# Fitting an antibody to the surface of TusA

A binder for this site on the sulfurtransferase TusA faced a mixed chemical problem: covering the nonpolar side chains of a loop and neighboring helices while accommodating the charged residues among them.

Target sequence: MLSPVTIAKEIDARGSFCPGPLMELIRTVRSAAVGDVIAVLSSDPGSVKDIPAWVAKANHELVALEDVGGDAKRFIVRKTH

Starting antibody Fv: VH: QVQLQESGPGLVAPSQSLSITCTVSGFSHTPLNANWVRQPPGKGLEWLGMIYSGGKTYYNSALKSRLSISKDNSKSQVFLKMNSLHTDDTARYYCARYGTLFQHYWGQGTTLTVSS VL: DIVLTQSPASLSASVGETVTITCRASGNVKHNLAWYQQKQGKSPQLLVYSADFLMDGVPSRFSGSGSGTQYSLKINSLQPEDFGSYYCQHLGKKQRTFGGGTKLEIK

Predicted structure:
Amino acid sequence: MLSPVTIAKEIDARGSFCPGPLMELIRTVRSAAVGDVIAVLSSDPGSVKDIPAWVAKANHELVALEDVGGDAKRFIVRKTH
Amino acid sequence: QVQLQESGPGLVAPSQSLSITCTVSGFSHTPLNANWVRQPPGKGLEWLGMIYSGGKTYYNSALKSRLSISKDNSKSQVFLKMNSLHTDDTARYYCARYGTLFQHYWGQGTTLTVSS
Amino acid sequence: DIVLTQSPASLSASVGETVTITCRASGNVKHNLAWYQQKQGKSPQLLVYSADFLMDGVPSRFSGSGSGTQYSLKINSLQPEDFGSYYCQHLGKKQRTFGGGTKLEIK
């Protein structure tokens, strides 16, 4: 059974496109505490590659990627350091 | 290796229309998006408009009535159309795009001269 | 549309000096501002995104700062390769307007 994940901040970037959703995530993670979980909503097809690639490059954790209706996805990221 | 190459007519008379094609190569896994930017000789950069991966377009409001941007994903091409040309439209025209992780690509640009 | 006003329009400086270029927006751009360098005869190159994040490979002598409507690019200890033109750009949802540019010349 998965434990509930507490979202410290949720960013609604739907209606924005590359590089907007990633810029919002990066700025939010910069100001977050280590261990915080951040969610980003994006309807940009480019975010499907862009956000996971940055999370991997920055050595953070992609906790989940969820379909949230329409063409939108929710990216759940944990700041690990 | 991603490359952008603009191709256009070079010389066009006033009141005619411009069509410029931006061909993208080395770009098989990232949704196609582009910005169009121009630079008159000796002047600064002017953003003309953009097309997002999903096809939505936005334009510089001062030029919107004369501009059309479209794309053909199967040919990896983005198109700029500008109507009712004036000599002030003489400039180098660039296409540019964002890739993954802020990779930012510009073509070399193509020069348009609007002259009688 | 957002209008970006850069100052100064041109600037002469010596190698080793520190220079600051400013970009004032006609409305709050919420750190959605980029800085570009354009060397003569070349296409522009992205230096800074989201107001103060440096692109990989950009020397640490470059720094961006600002918020709201006021933004700056600072170059410490100017090097010969830094001369050229600099542009700010609003990376908005519906518009991506450039500032008027700053030409940085060797004194």
């Amino acid at each position: 059974m998965l434990s509930p994940v507490t979202i410290a901040k949720e960013i609604d970037a739907r209606g924005s496109f590359c590089p907007g959703p990633l810029m919002e995530l990066i700025r939010t993670v910069r100001s977050a505490a280590v261990g915080d979980v951040i969610a980003v909503l994006s309807s940009d097809p480019g975010s499907v590659k862009d956000i996971p690639a940055w999370v991997a490059k920055a050595n953070h954790e992609l906790v989940a990627l969820e379909d949230v209706g329409g063409d939108a996805k929710r990216f759940i990221v944990r700041k690990t350091h | 290796q991603v490359q952008l190459q603009e191709s256009g007519p070079g010389l066009v008379a006033p009141s005619q229309s411009l069509s410029i094609t931006c061909t993208v190569s080395g770009f098989s896994h990232t949704p196609l998006n582009a910005n169009w930017v121009r630079q008159p000789p000796g002047k600064g950069l002017e953003w003309l408009g953009m097309i997002y991966s999903g096809g939505k377009t936005y334009y510089n409001s001062a030029l919107k009535s004369r501009l059309s941007i479209s794309k053909d994903n199967s040919k990896s091409q983005v198109f700029l159309k500008m109507n009712s040309l004036h000599t002030d439209d003489t400039a180098r025209y660039y296409c540019a795009r964002y890739g993954t992780l802020f990779q930012h690509y510009w073509g070399q640009g193509t020069t348009l001269t609007v002259s009688s | 549309d957002i209008v970006l006003t850069q100052s100064p329009a041109s600037l002469s400086a010596s190698v080793g000096e520190t220079v600051t270029i400013t970009c004032r927006a006609s409305g709050n751009v919420k750190h959605n501002l980029a800085w570009y360098q354009q060397k003569q005869g070349k296409s522009p190159q992205l230096l800074v995104y989201s107001a103060d994040f440096l692109m990989d490979g950009v020397p640490s002598r470059f720094s961006g700062s600002g918020s709201g409507t006021q933004y700056s690019l600072k170059i410490n200890s100017l090097q010969p390769e830094d001369f050229g033109s600099y542009y700010c750009q609003h990376l908005g949802k519906k518009q991506r307007t450039f500032g008027g540019g700053t030409k940085l010349e060797i004194k």

All structures and binding outcomes here were computational predictions, with no experimental measurement behind them. Residues were numbered sequentially along each chain, without an antibody numbering scheme.

Initially, heavy F102 lay against target P19, L22, M23 and I26, while heavy L101 covered target A53 and W54. Each design was built on, and compared with, the best one so far, called the incumbent.

## The polar rim and the heavy-chain loops

With light D52N/R96K, predicted affinity fell sharply. Light D52 had formed a salt bridge with target R30, and light R96 had hydrogen-bonded to the backbone of target C18. No reliable binding geometry emerged, so either the lost negative charge or the lost guanidinium group could have been responsible.

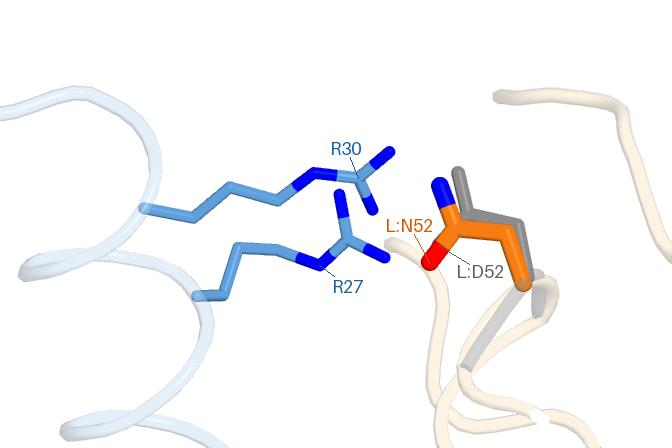
Light D52N is overlaid on the earlier pose near target R27 and R30, with the old side chain gray, the new one orange and target residues blue. In every panel, a dashed line is a polar contact in that particular model; a bond that most other predictions lack is treated as absent in the text.

With heavy P31V/S53Y, predicted affinity rose, and this design became the incumbent. Heavy S53 had only grazed target D44, whereas the tyrosine rested on target P45; light S50 also gained contact with target M23. Ring packing against proline plausibly helped, although heavy position 31, without lasting contact in either form, might have influenced loop shape.

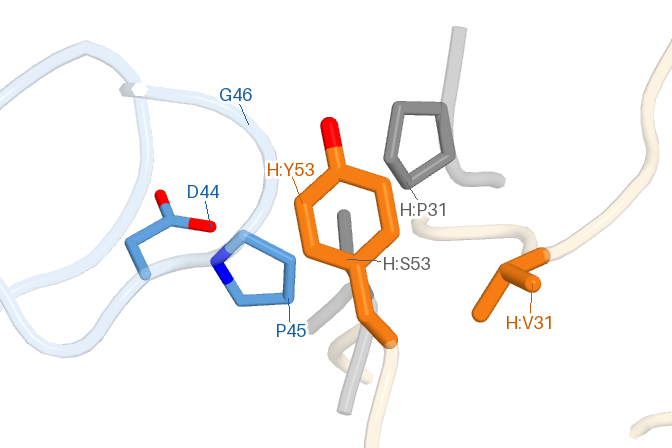
Heavy P31V/S53Y is shown with target D44, P45 and G46.

Heavy G99Y with light D52N left predicted affinity essentially unchanged, and the incumbent stayed. The new tyrosine packed against target K49 and made a backbone hydrogen bond with it, but the pose shifted, costing contacts with target P19, P45 and D50. Light N52 replaced salt bridges to target R27 and R30 with a hydrogen bond to R30. This tolerance cast suspicion on light R96K in the earlier pair, without isolating it.

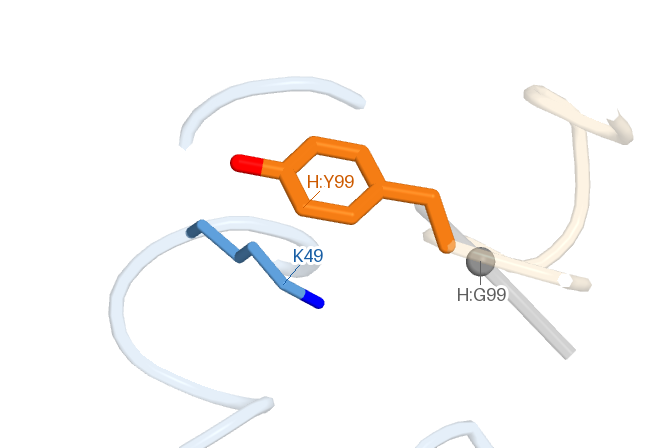
Heavy G99Y is shown beside target K49.

## The helical face and the F17 loop

Light S50T/D56Y was expected to be a much weaker binder. Light S50 had touched target M23 and hydrogen-bonded to target R27, while light D56 had paired with target K57. The design could not be placed reliably, leaving crowding by threonine and loss of the salt bridge as possible causes.

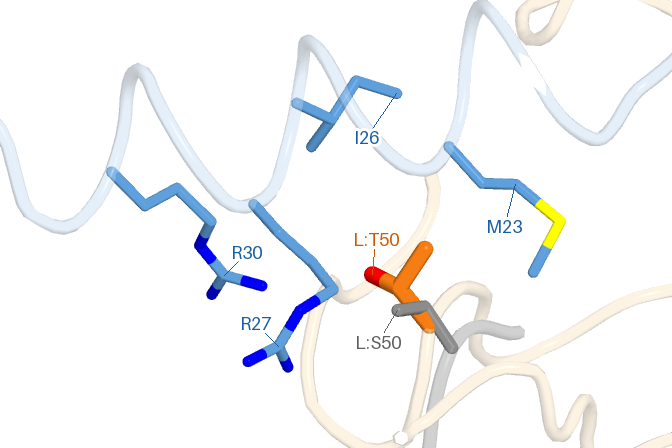
Light S50T is shown among target M23, I26, R27 and R30.

Heavy Y53W with light F53W greatly decreased predicted affinity. The heavy-chain tyrosine had covered target P45, and the light-chain phenylalanine target I26, R27 and R30. One or both indoles may have been too bulky, but there was no trustworthy pose to show this.

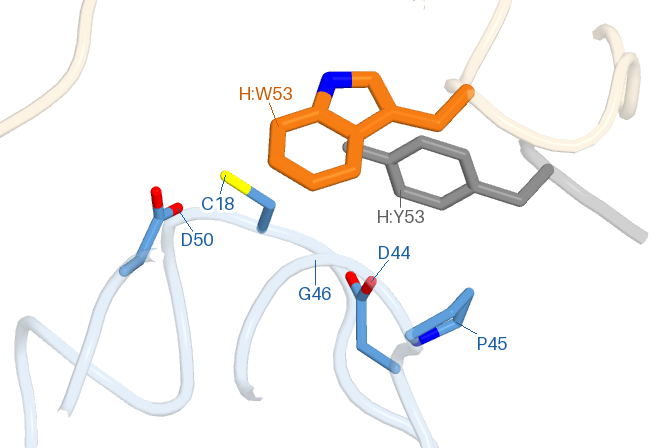
Heavy Y53W is shown with target C18, D44, P45, G46 and D50.

Heavy F102W alone lowered predicted affinity. The phenylalanine had occupied the patch formed by target P19, L22, M23 and I26, whereas tryptophan lay against target A53 and K57. Neighboring heavy L101 lost its backbone hydrogen bond to target D50. The patch apparently could not accept the larger ring in the same arrangement.

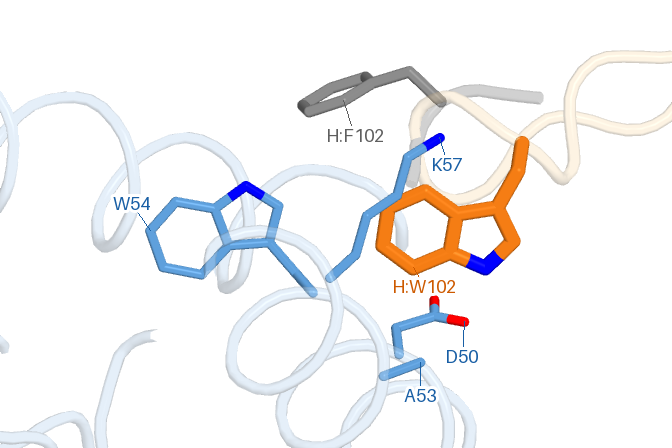
Heavy F102W is shown near target D50, A53, W54 and K57, with the old binder overlaid on the new pose.

Heavy Y52S alone increased predicted affinity and was carried forward. Serine still touched target F17, as tyrosine had, and heavy M50 and K56 now joined it. Removing a large ring probably let F17 settle among several side chains.

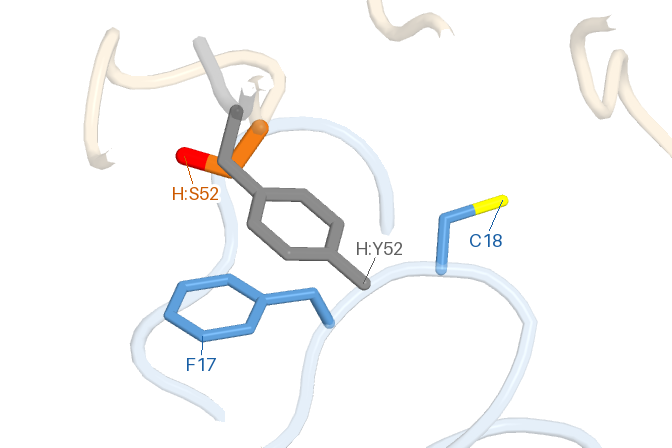
Heavy Y52S is shown beside target F17 and C18.

For heavy G54A with light F53W, predicted affinity fell steeply. Heavy position 54 lost its faint contact with target P45, and the light-chain ring left target I26, R27 and R30 for W54 and A58. Both designs containing light W53 had thus fared badly, suggesting a poor fit, though neither tested it alone.

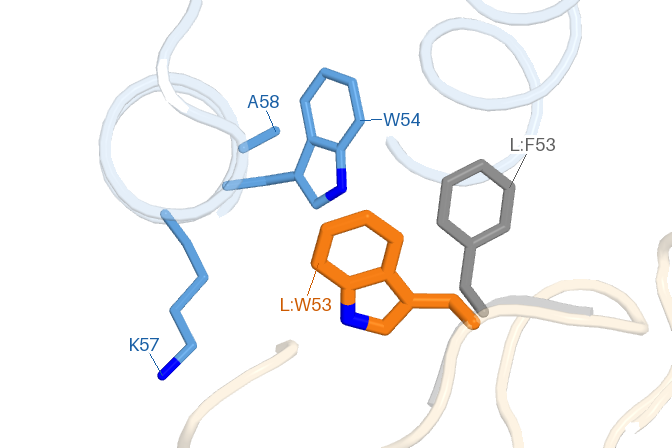
Light F53W is shown near target W54, K57 and A58, with the old binder overlaid on the new pose.

## Around target R27 and the nonpolar center

Heavy Y58R with light H31K made no appreciable difference to predicted affinity and was not kept. The new residues still lay against target F17 and R27, respectively, suggesting that long side chains could stand in for these rings. Target R27 gained a backbone hydrogen bond with light K30 but lost one with light S50, along with its salt bridge to light D52.

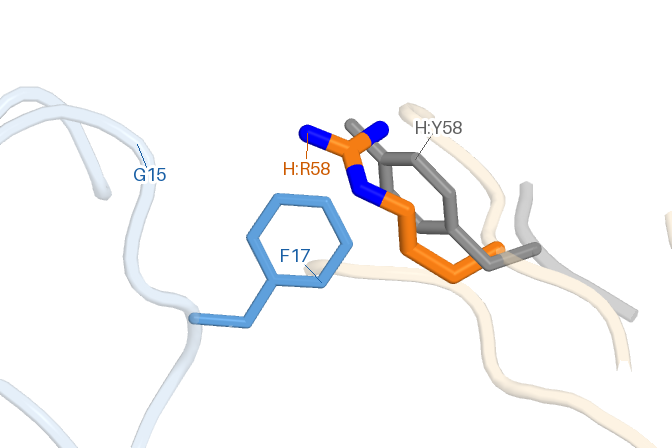
Heavy Y58R is shown with target G15 and F17.

Light H31Y/F53Y also held predicted affinity level, leaving the incumbent in place. Light Y31 maintained contact with target R27. Light Y53 lost its own contact there, but stayed on target I26 and R30 and hydrogen-bonded to the latter. Unlike tryptophan, tyrosine seemed to fit this spot.

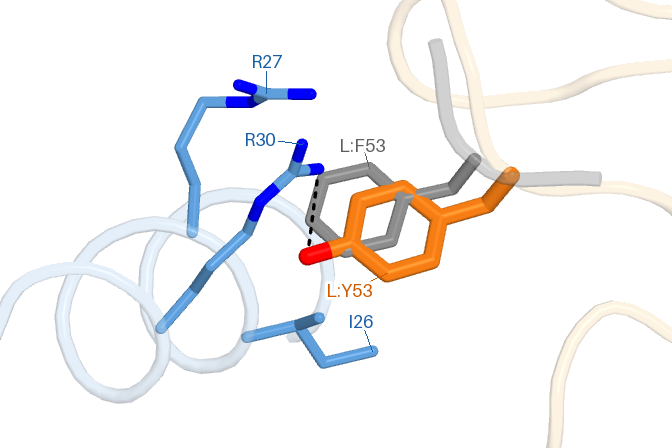
Light F53Y is shown with target I26, R27 and R30.

Heavy F102Y with light R96F was expected to be a far weaker binder. Like tryptophan before it, heavy Y102 left the nonpolar patch for target K57. Light F96 merely brushed target C18, where arginine had hydrogen-bonded to the backbone of target F17 and C18. Both the cost of burying a hydroxyl and the missing donors could have contributed.

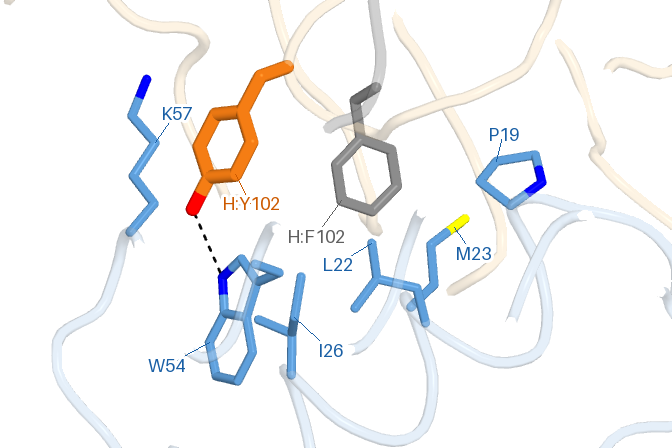
Heavy F102Y is shown with target P19, L22, M23, I26, W54 and K57.

With light H31E, predicted affinity decreased. Glutamate formed a salt bridge with target R27, against which histidine had simply packed. Despite this and new backbone hydrogen bonds nearby, light S50 lost its hydrogen bonds to R27 and its contact with target M23. The new charge pair apparently disturbed more than it supplied.

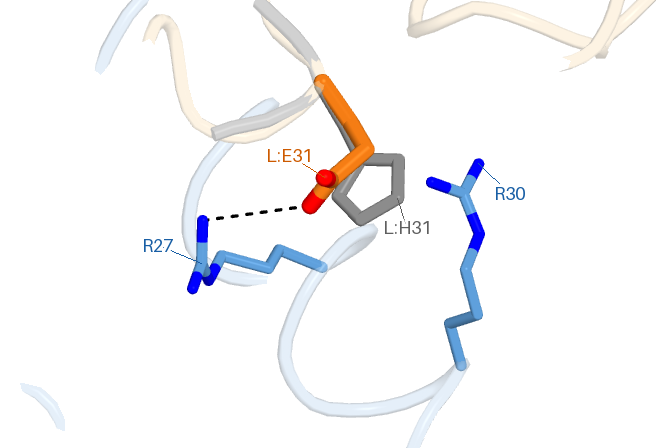
Light H31E is shown near target R27 and R30, with the old binder overlaid on the new pose.

Heavy G54L with light S50D brought a large fall in predicted affinity. The glycine had sat at the edge of target P45, and the serine against target M23 and R27. With no dependable pose, the cause remained uncertain: leucine might have strained the loop, or aspartate might have buried a charge beside methionine.

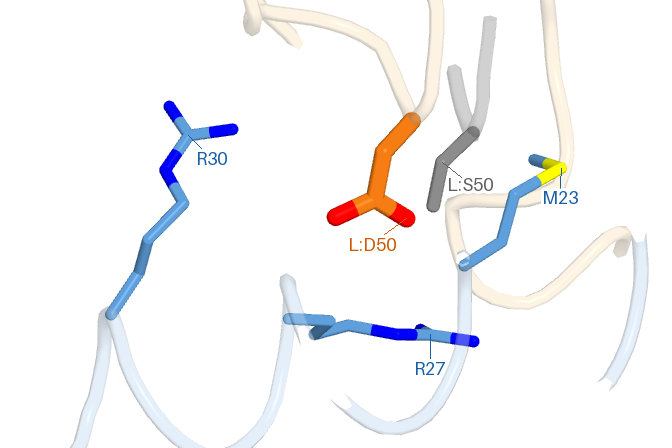
Light S50D is shown with target M23, R27 and R30.

## Around target P19 and P45

Heavy Y98I with light R96P sharply reduced predicted affinity. Heavy Y98 had rested on target P19, and light R96 had bonded to the adjacent target backbone, which proline has no donor to do. The binding geometry was unresolved, so the two effects could not be separated.

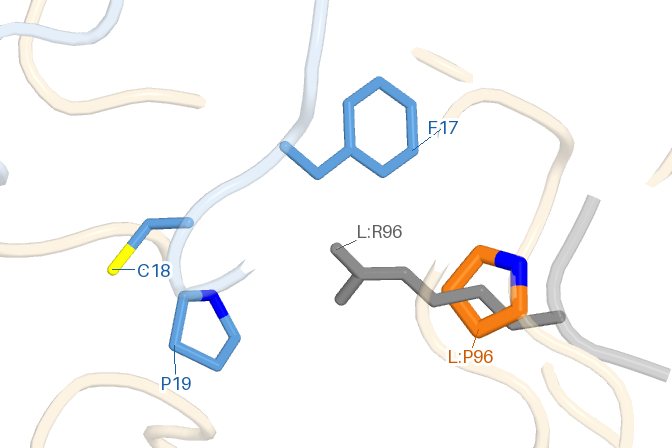
Light R96P is shown with target F17, C18 and P19.

Heavy V31P/H104F was expected to be a stronger binder and became the incumbent. Heavy H104 had made no lasting contact, but phenylalanine reached target P19, and heavy T100 gained contact with target D50. Covering the proline with a nonpolar ring was the likelier explanation, although restored heavy P31, still without stable contact, could have acted indirectly.

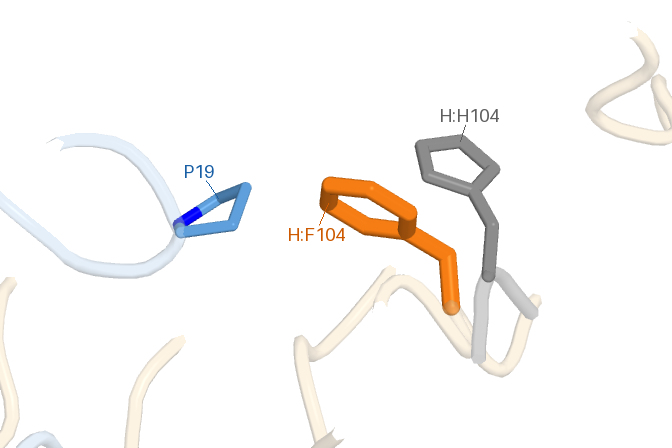
Heavy H104F is shown beside target P19.

Heavy I51K/Y53D left predicted affinity about the same and was not adopted. Heavy position 51 lost a marginal contact with target F17, and heavy D53 exchanged packing on target P45 for a place near the like-charged target D44. A new hydrogen bond from heavy N33 to the backbone of target C18 may have compensated. The tyrosine therefore appeared dispensable in this setting.

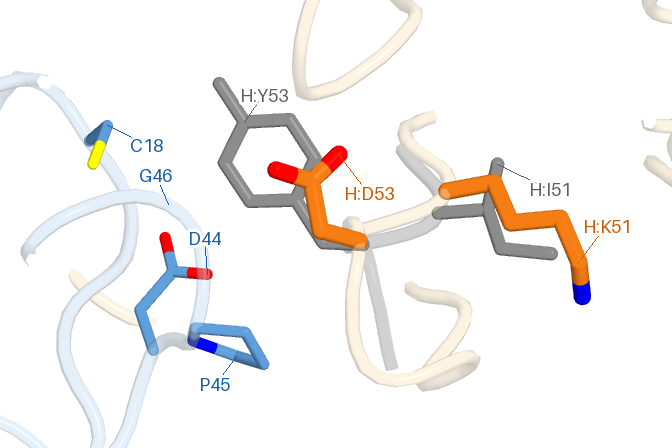
Heavy I51K/Y53D is shown with target C18, D44, P45 and G46.

## The whole interface

The best design carried heavy Y52S/S53Y/H104F and the original light chain. Its interface was modelled with confidence, and its predicted affinity was far above that of the start.

Final sequence: VH: QVQLQESGPGLVAPSQSLSITCTVSGFSHTPLNANWVRQPPGKGLEWLGMISYGGKTYYNSALKSRLSISKDNSKSQVFLKMNSLHTDDTARYYCARYGTLFQFYWGQGTTLTVSS VL: DIVLTQSPASLSASVGETVTITCRASGNVKHNLAWYQQKQGKSPQLLVYSADFLMDGVPSRFSGSGSGTQYSLKINSLQPEDFGSYYCQHLGKKQRTFGGGTKLEIK

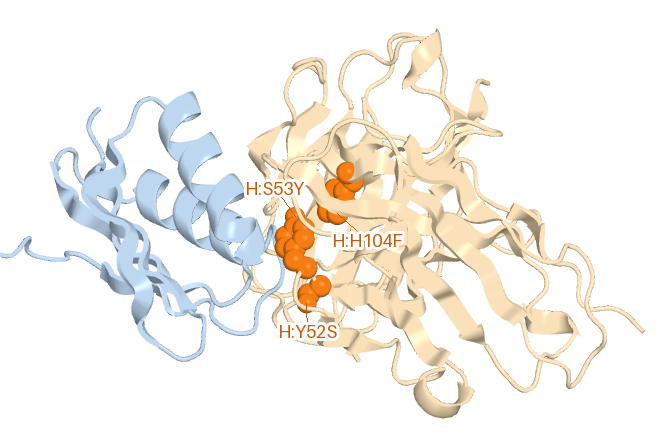
The final complex is shown with the target pale blue, the binder pale orange and the side chains that differ from the start as orange spheres.

At the center, the predictions favored phenylalanine at heavy 102 on target P19, L22, M23 and I26. It was flanked by heavy L101 on target A53 and W54, and by the rings of heavy Y98 and F104 on P19. Around target F17, they preferred a small serine to tyrosine at heavy 52. Heavy 53 and 58 seemed more permissive.

At the rim, the favored arrangement kept a small hydrogen-bonding serine at light 50, phenylalanine or tyrosine at light 53, and arginine at light 96 for the target's loop backbone. Acidic light D52 and D56 faced target R27, R30 and K57, although the charge at light 52 appeared negotiable.

The predictions argued directly against tryptophan at heavy 102 and glutamate at light 31. Less certainly, because the evidence came from paired substitutions, they disfavored tyrosine at heavy 102, tryptophan at light 53, and replacement of heavy G54, light S50 or light R96.